Nanobody Changes on the Edge of a Leucine-Rich Repeat Protein

The target is a leucine-rich repeat domain-containing protein from Salmonella enterica, possibly just one domain of it. Leucine-rich repeats stack into a curved solenoid, a shape that many proteins use to recognize partners.

Target sequence: MFDLIKHLNENDIEHTVSDLGNITVTGNLDLRHVSGVDALPDNLTVVGALNLSYTSITNLPDNLTFSSLDLRDTSITNLPDNLTVGEVVFLSRSSTITIPDNFSGTTVFLDA

The binder is a nanobody, a single antibody domain that makes most of its contacts through three loops, CDR1, CDR2 and CDR3. Residues are numbered sequentially along each chain, not by an antibody scheme.

Starting design: QVQLQESGGGSVQAGGSLRLSCVASGSISRIYQMDWYRQAPGKQRELVAGITRRGRTLYGDFVKGRFTISRDNAKNTVYLQMDSLKPEDTAVYYCAAVVTGSGRPLTPYWGHGTQVTVSS

Predicted starting complex, target first:
Amino acid sequence: MFDLIKHLNENDIEHTVSDLGNITVTGNLDLRHVSGVDALPDNLTVVGALNLSYTSITNLPDNLTFSSLDLRDTSITNLPDNLTVGEVVFLSRSSTITIPDNFSGTTVFLDA
Amino acid sequence: QVQLQESGGGSVQAGGSLRLSCVASGSISRIYQMDWYRQAPGKQRELVAGITRRGRTLYGDFVKGRFTISRDNAKNTVYLQMDSLKPEDTAVYYCAAVVTGSGRPLTPYWGHGTQVTVSS
């Protein structure tokens, strides 16, 4: 299981942890090409951009919050209906990801 | 910091044509892709067409050959030629630019939108 707190500490990424153990990353979180990113904790907030491209993640956590999310070249097949989206989700041009009816953000398709 | 200005919207009868323009200014050297999106009332914003710096194009499935995206690099302008317009094409059309940057997150920039209205 990927240890997000260890990663944040080792890379000097500013974050807070609530009394309930919920993690907020106060800026951007770039996990592109980081090995072993197979899951993220529930109730994660990333104030800025969350980059999960080229990771092994297969499911997004419950109640994920972000401004932008990059999912290019992941095995994610659907966006959950409990995301808090500030702006945008970036997808590969070839993506067949299922977008929930209540999705409030914008999907932007990129050439890889 | 990219600024986008759309023009060319308006009202047209079904079967008619319109040409939309989007002029990009500011830090334009890092623009990877310029797109047109649209949003009708009560609907999610959806891709209409996109064009990369190298000229590769992408179209939303509903376009079915009716629209053509093109660009003039000397003017930093992209165009959307819209032919065979239908009432269901009625929407606000937004220009978008996606900026790439080494070590920085992808950043979308949006224009203010231009209204297209197609009457039956």

The starting design sits near the end of the target chain shown. Its CDR3 lies over a largely greasy patch: Val98 and Leu106 meet the target's Leu110, Leu106 also reaches Phe90, and Pro108 rests on Val88. CDR1 and CDR2 face a more polar edge, where Tyr32 and Arg56 meet the target's Asp111 and Leu58 lies against its Arg93. The framework helps too, with Tyr37 and Trp110 against the target's Thr106. Every structure and outcome here is computed, not measured: the effects come from a structure prediction model and may not hold for real binding.

What happens when CDR1 and CDR3 change together, as Y32T/T107G? The candidate is a much better predicted binder and becomes the working design. Tyr32 had contacted Asp111 and hydrogen-bonded to its backbone; Thr32 makes no steady contact. Gly107, like Thr107 before it, is only marginally near Phe90. Elsewhere, Leu58 now reaches the target's Phe109 and Pro108 its Val108. Glycine's small size may let CDR3 settle more closely, but the two changes are not separated.

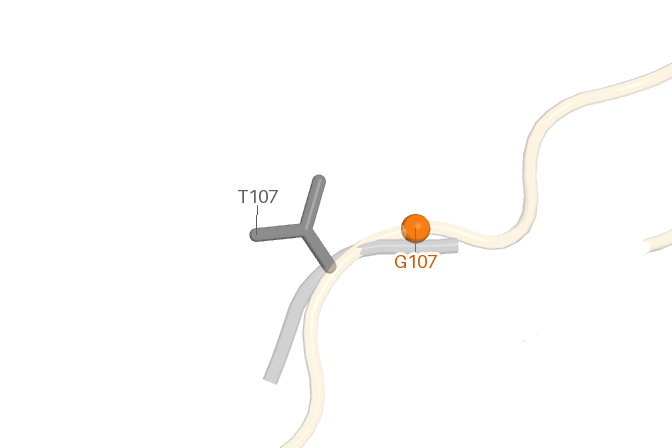
Close-up of T107G, with the old side chain gray and the new one orange; no target residue, which would be blue, is close enough to be drawn. Here and below, any dashes link polar atoms that lie close in one sampled model; the text counts only contacts that most of the models share.

Can CDR2 take an acid while CDR3 takes a large aromatic, as L58E/P105W? This pair brings a large predicted loss, and the working design stays. Leu58 had rested on Arg93 and Phe109, and Pro105 on Arg72, Phe90 and Leu110. The model finds no reliable placement for the variant, so its new contacts cannot be read. A charged Glu is probably a poor replacement for Leu beside Phe109, though Trp105 could equally be at fault.

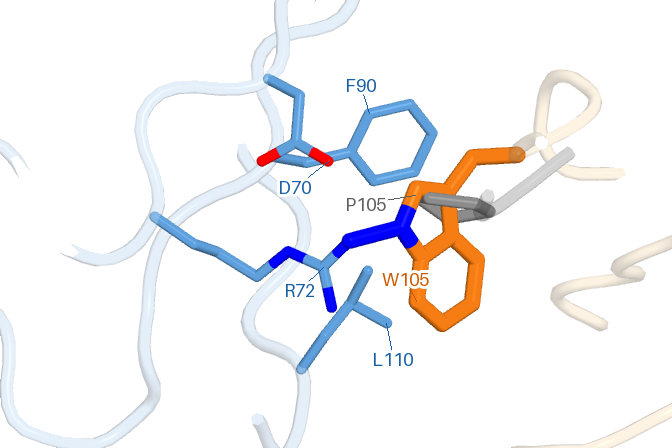
Close-up of P105W near the target's Asp70, Arg72, Phe90 and Leu110.

What if CDR1 loses an amide and CDR3 gains a charge, as Q33A/P108E? The pair is predicted to impair binding severely, so it is not kept. The Gln33 side chain hydrogen-bonds to the backbone of Phe109, which Ala cannot do. Pro108 sits against Val88 and Val108, where an acid has little to gain. Either could explain the loss, but the variant has no dependable pose to check.

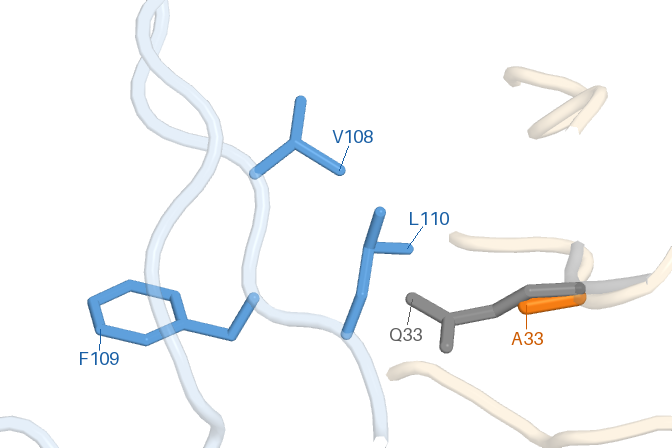
Close-up of Q33A, laid onto the earlier design's pose, near the target's Val108, Phe109 and Leu110.

How does CDR3 respond to G103N/P105A? It is a far poorer predicted binder, and the change is dropped. The backbone of Gly103 had hydrogen-bonded to the target's Arg32, and Asn103 has no steady contact. Ala105 leaves the Arg72, Phe90 and Leu110 surface for a marginal contact with Thr96. The whole pose shifts, and Leu58 loses Phe109 while Trp110 loses Thr106. Ala offers less greasy surface than Pro, which may contribute, but the pair cannot be untangled.

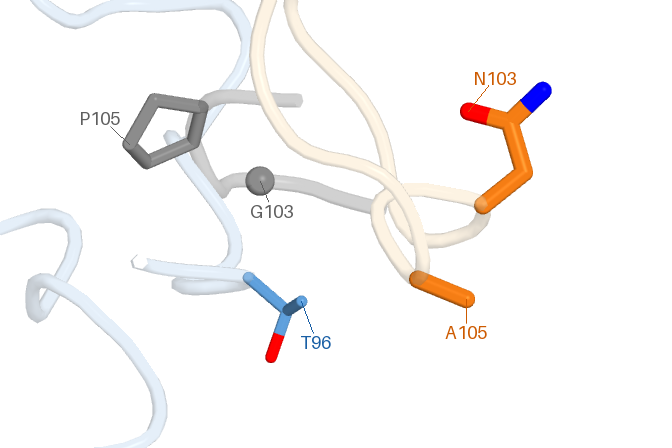
Close-up of G103N/P105A, with the old binder laid onto the new pose, near the target's Thr96.

Does CDR1 have a use for a long, charged side chain, as in T32K? This single change is predicted to improve binding, and it joins the working design. Thr32 had no steady contact, whereas Lys32 lies along Leu110. It also comes near Arg72, another positive charge, which should count against it. The likely reason for the gain is reach: the longer chain covers target surface that Thr leaves empty.

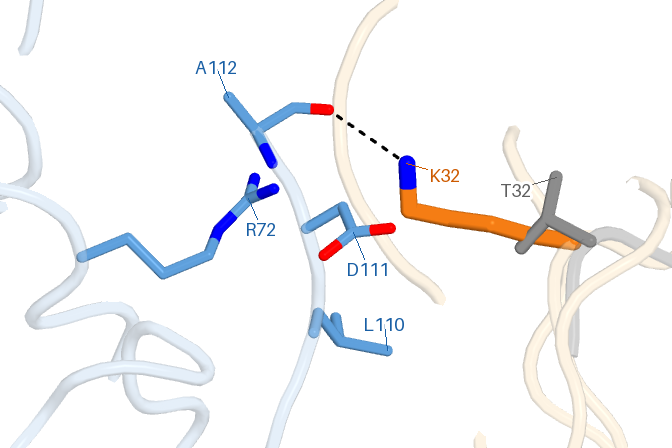
Close-up of T32K near the target's Arg72, Leu110, Asp111 and Ala112.

What does one change in each loop do, as M34T/T52S/P108L? The trio gives a predicted gain and is carried forward. Leu108 keeps the Val88 and Val108 contacts that Pro108 had. Residue 34 has no steady contact before or after, and residue 52 stays at the margin of Asp111. Around them, Pro105 moves from Arg72 and Phe90 to Ala49, Leu106 settles on Phe90, and Lys32 gives up Leu110. Leu suits a greasy patch, but none of the three can be given the credit alone.

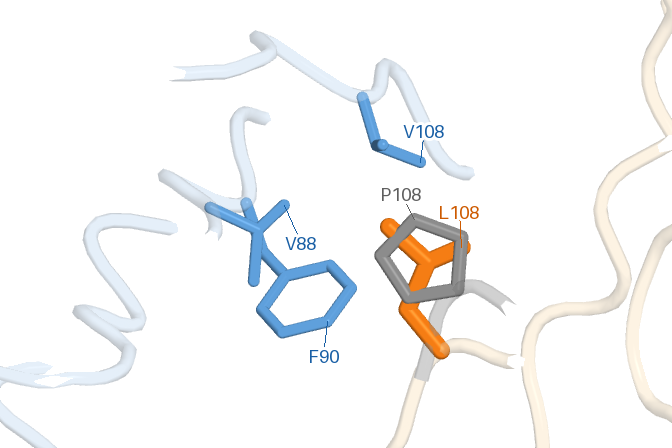
Close-up of P108L near the target's Val88, Phe90 and Val108.

Would a shorter amide serve in CDR1, as in Q33N? It is predicted to impair binding, so Gln33 stays. Asn33 still touches Leu110 but loses the hydrogen bond to the backbone of Phe109. New contacts from Lys32 to Leu110 and from Leu58 to Arg93 do not make up for it. Asn has the same amide on a shorter chain, so reach is the probable problem.

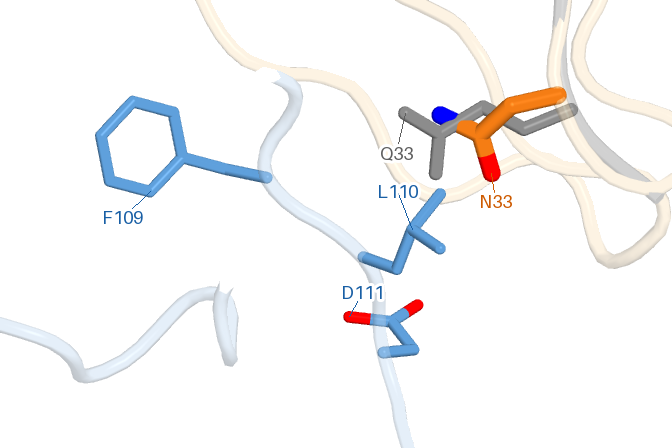
Close-up of Q33N near the target's Phe109, Leu110 and Asp111.

Can CDR3 take a proline at 106, as in L106P? The candidate is a poorer predicted binder and is set aside. The contacts do not show why: Pro106 keeps Phe90 and adds Leu110, Lys32 gains a hydrogen bond to the backbone of Asp111, and Leu58 reaches Arg93. Proline is rigid and may strain the loop, but that is only a guess.

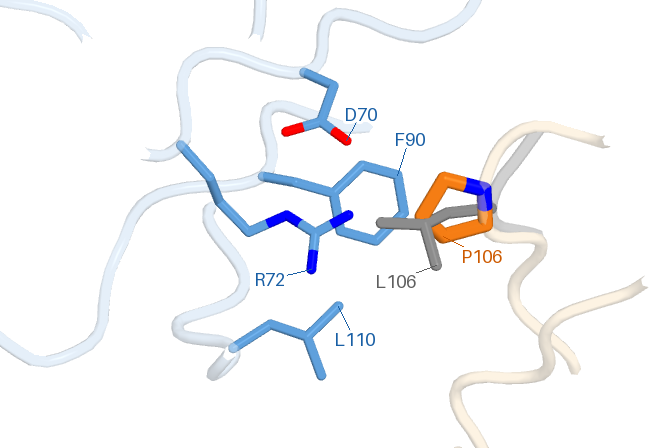
Close-up of L106P near the target's Asp70, Arg72, Phe90 and Leu110.

What does an amide do at the CDR2 position beside Asp111, as in S52N? Predicted binding is essentially unchanged, and Ser52 is retained. Asn52 forms a hydrogen bond with Asp111, where Ser52 has only a marginal contact, and Leu58 gains Arg93. An extra polar contact at this edge may simply be worth little in the model.

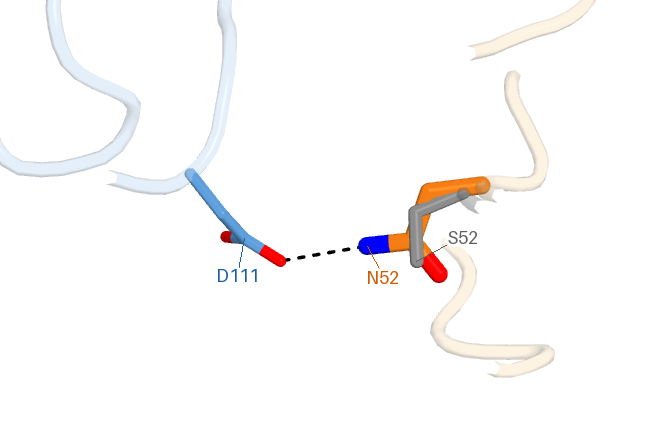
Close-up of S52N near the target's Asp111.

Is an aromatic ring useful on the CDR3 patch, as in L108F? The complex is predicted to be about as stable as before, so Leu108 remains. Phe108 keeps Val88 and Val108 and adds Phe90 and Thr106. Both side chains are greasy and both fit, which may be why the wider contact brings no clear benefit.

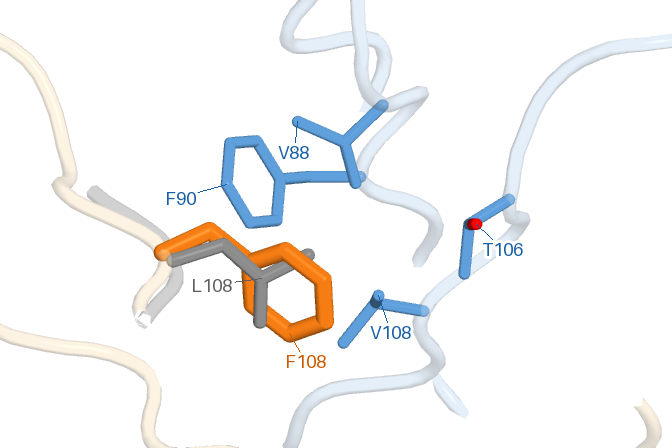
Close-up of L108F near the target's Val88, Phe90, Thr106 and Val108.

Could a tyrosine stand in for the CDR1 glutamine, as in Q33Y? This change alone is predicted to destabilize the complex strongly, and it is rejected. Gln33 bonds to the backbone of Phe109 and rests on Leu110. With Tyr33 the model settles on no trustworthy pose. The ring is much larger than the amide and probably does not fit the same space.

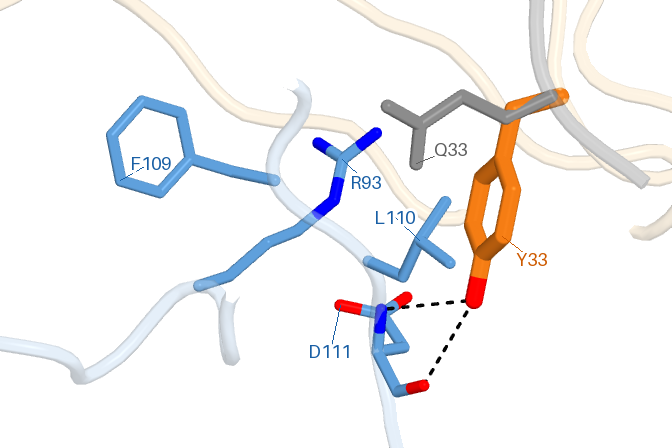
Close-up of Q33Y near the target's Arg93, Phe109, Leu110 and Asp111.

What if CDR2 loses a charge while CDR3 gains a ring, as R56Q/G107Y? The result is a predicted loss, and neither change is kept. Arg56 had paired with Asp111 while sitting close to the like-charged Arg93; Gln56 keeps only a backbone hydrogen bond to Arg93. Tyr107 comes no nearer to Phe90 than Gly107 did. Leu108 gains Thr106, but Pro105 loses Ala49. The bulk of Tyr may disturb CDR3, though the pair leaves this open.

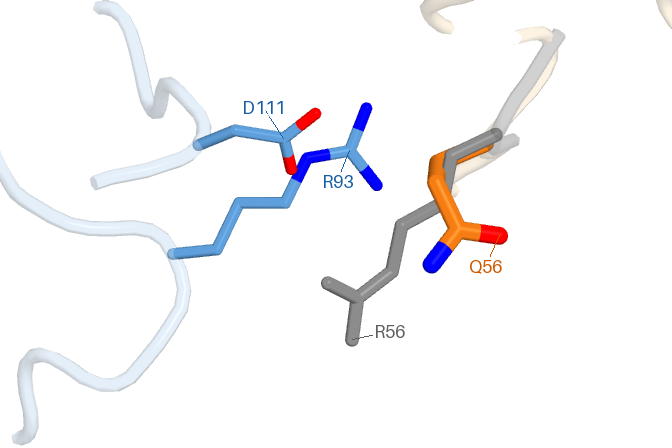
Close-up of R56Q near the target's Arg93 and Asp111.

How much do two leucines matter, as tested by L58A/L108P? The pair is a much poorer predicted binder, and both leucines stay. Leu58 has slight contacts with Arg93 and Phe109, and Ala58 keeps only the one with Arg93. Pro108 still meets Val88 and Val108. Lys32 and Ser52 gain hydrogen bonds at Asp111, while Arg56 and Thr57 lose contacts with Arg93 and Pro105 loses Ala49. The smaller Ala probably covers too little surface, but the pair does not prove it.

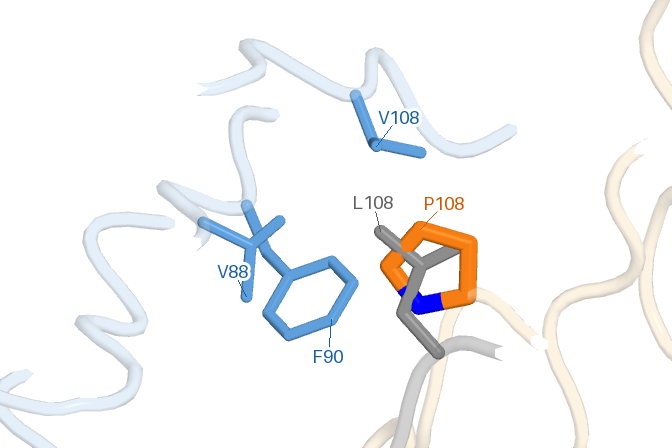
Close-up of L108P near the target's Val88, Phe90 and Val108.

What does Q33Y/L58F/P105S do across all three loops? It is predicted to impair binding badly, and the working design is unchanged. The variant has no reliable pose, so the fate of the contacts to Phe109, Leu110, Arg93 and Ala49 is unknown. Tyr33 alone already brings a large predicted loss, which may be enough to explain this one. Phe58 and Ser105 cannot be judged from it.

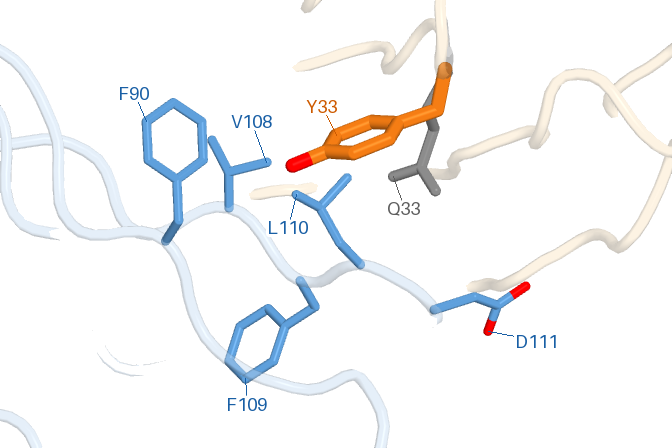
Close-up of Q33Y from the triple change, laid onto the earlier design's pose, near the target's Phe90, Val108, Phe109, Leu110 and Asp111.

Do two tryptophans suit these loops, as L58W/L106W? The predicted loss is large, and both changes are discarded. On contacts alone this is surprising: Trp58 lies against Arg93 and Asp111, Trp106 keeps Phe90, and Lys32 and Gln33 both bond to the backbone of Asp111. Against that, Arg56 and Thr57 lose their contacts with Arg93. Crowding by the large rings is possible, but the contacts do not settle it.

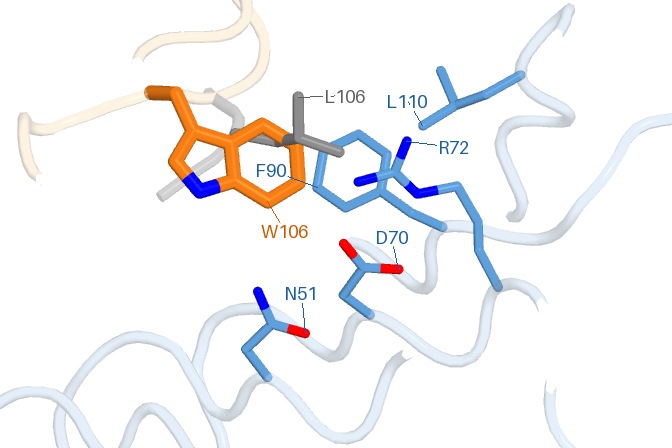
Close-up of L106W near the target's Asn51, Asp70, Arg72, Phe90 and Leu110.

What if the CDR2 arginine loses its side chain altogether, as in R56G? The candidate is a better predicted binder and becomes the working design. The salt bridge with Asp111 goes, but so does the positive charge beside Arg93. The backbone of Gly56 hydrogen-bonds to Arg93, Gln33 bonds to Arg93 as well, Leu58 rests on it, and Ser52 bonds to Asp111. Relief from the like charge is the likely reason.

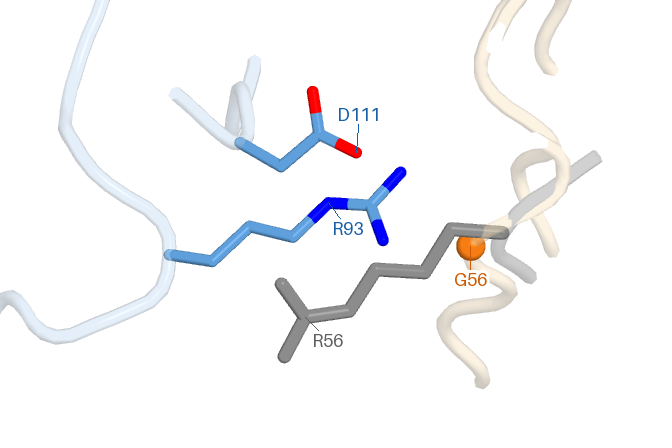
Close-up of R56G near the target's Arg93 and Asp111.

Can a branched side chain replace the CDR3 proline, as in P105V? It is predicted to destabilize the complex, so Pro105 stays. Val105 keeps the contact with Ala49, so that contact does not explain the result. The one new feature is the binder's Arg104 coming near the target's Arg32, and this pairing of like charges may be part of the cost.

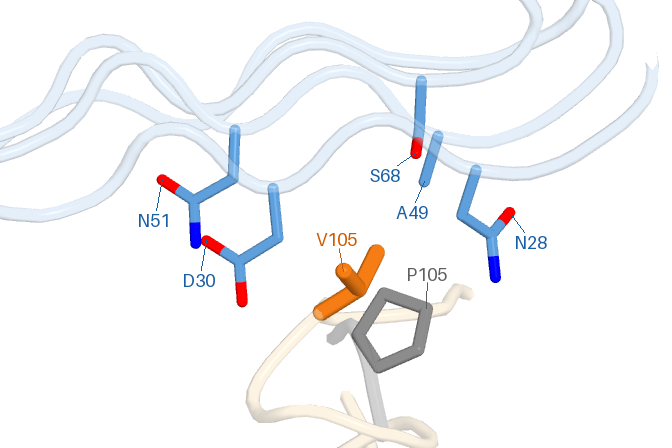
Close-up of P105V near the target's Asn28, Asp30, Ala49, Asn51 and Ser68.

Would two aromatics work side by side in CDR1, as K32F/Q33W? The pair gives a severe predicted loss and is not adopted. Lys32 had lain along Leu110, and Gln33 had bonded to Arg93 and to the backbone of Phe109. No dependable pose emerges for the variant. Neither ring can replace the hydrogen bonds of the Gln amide, a plausible reason, although the two changes are not separated.

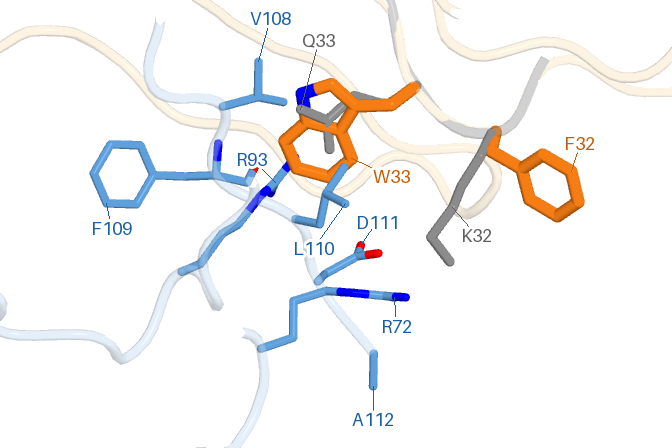
Close-up of K32F/Q33W, laid onto the earlier design's pose, near the target's Arg72, Arg93, Val108, Phe109, Leu110, Asp111 and Ala112.

The best design overall is therefore the one that gained R56G. It differs from the start by Y32K/M34T/T52S/R56G/T107G/P108L and is a much better predicted binder.

Final design: QVQLQESGGGSVQAGGSLRLSCVASGSISRIKQTDWYRQAPGKQRELVAGISRRGGTLYGDFVKGRFTISRDNAKNTVYLQMDSLKPEDTAVYYCAAVVTGSGRPLGLYWGHGTQVTVSS

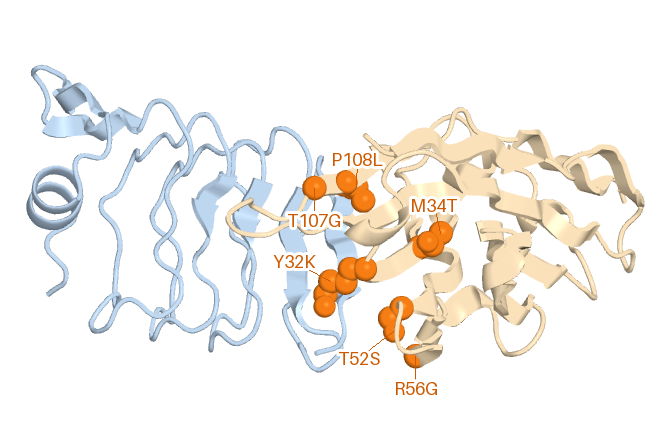
The whole final complex, with the target pale blue, the binder pale orange, and the side chains that differ from the start shown as orange spheres.

What does this target want from a binder? The predictions favor a greasy CDR3 over Val88, Phe90, Val108 and Leu110. Position 108 takes Leu or Phe about equally well, and Leu is preferred to Pro at 106. Pro is favored over Val at 105. Small Gly at 107 appears in the best design, though it was never tested alone.

The polar edge is more exacting. Position 33 wants Gln, long enough to reach the backbone of Phe109: Asn and Tyr each lose on their own, and Ala and Trp lose in pairs. Position 32 favors a long Lys over Thr. Near Arg93, Gly56 is preferred to Arg, a hint to keep extra positive charge away. Ser and Asn serve equally at 52. Leu58 is best left alone, since Glu, Ala, Phe and Trp all appear in losing candidates, though always with other changes. Tyr37, Gln44 and Trp110 in the framework also hold the target, but were never varied.

The main things to avoid are large rings at 33, a shortened side chain there, and proline at 106. An acid on the greasy patch looks unwise too, though it was tried only alongside another change. Added contacts alone are a poor guide: several candidates gained some and were still predicted to bind no better, or worse.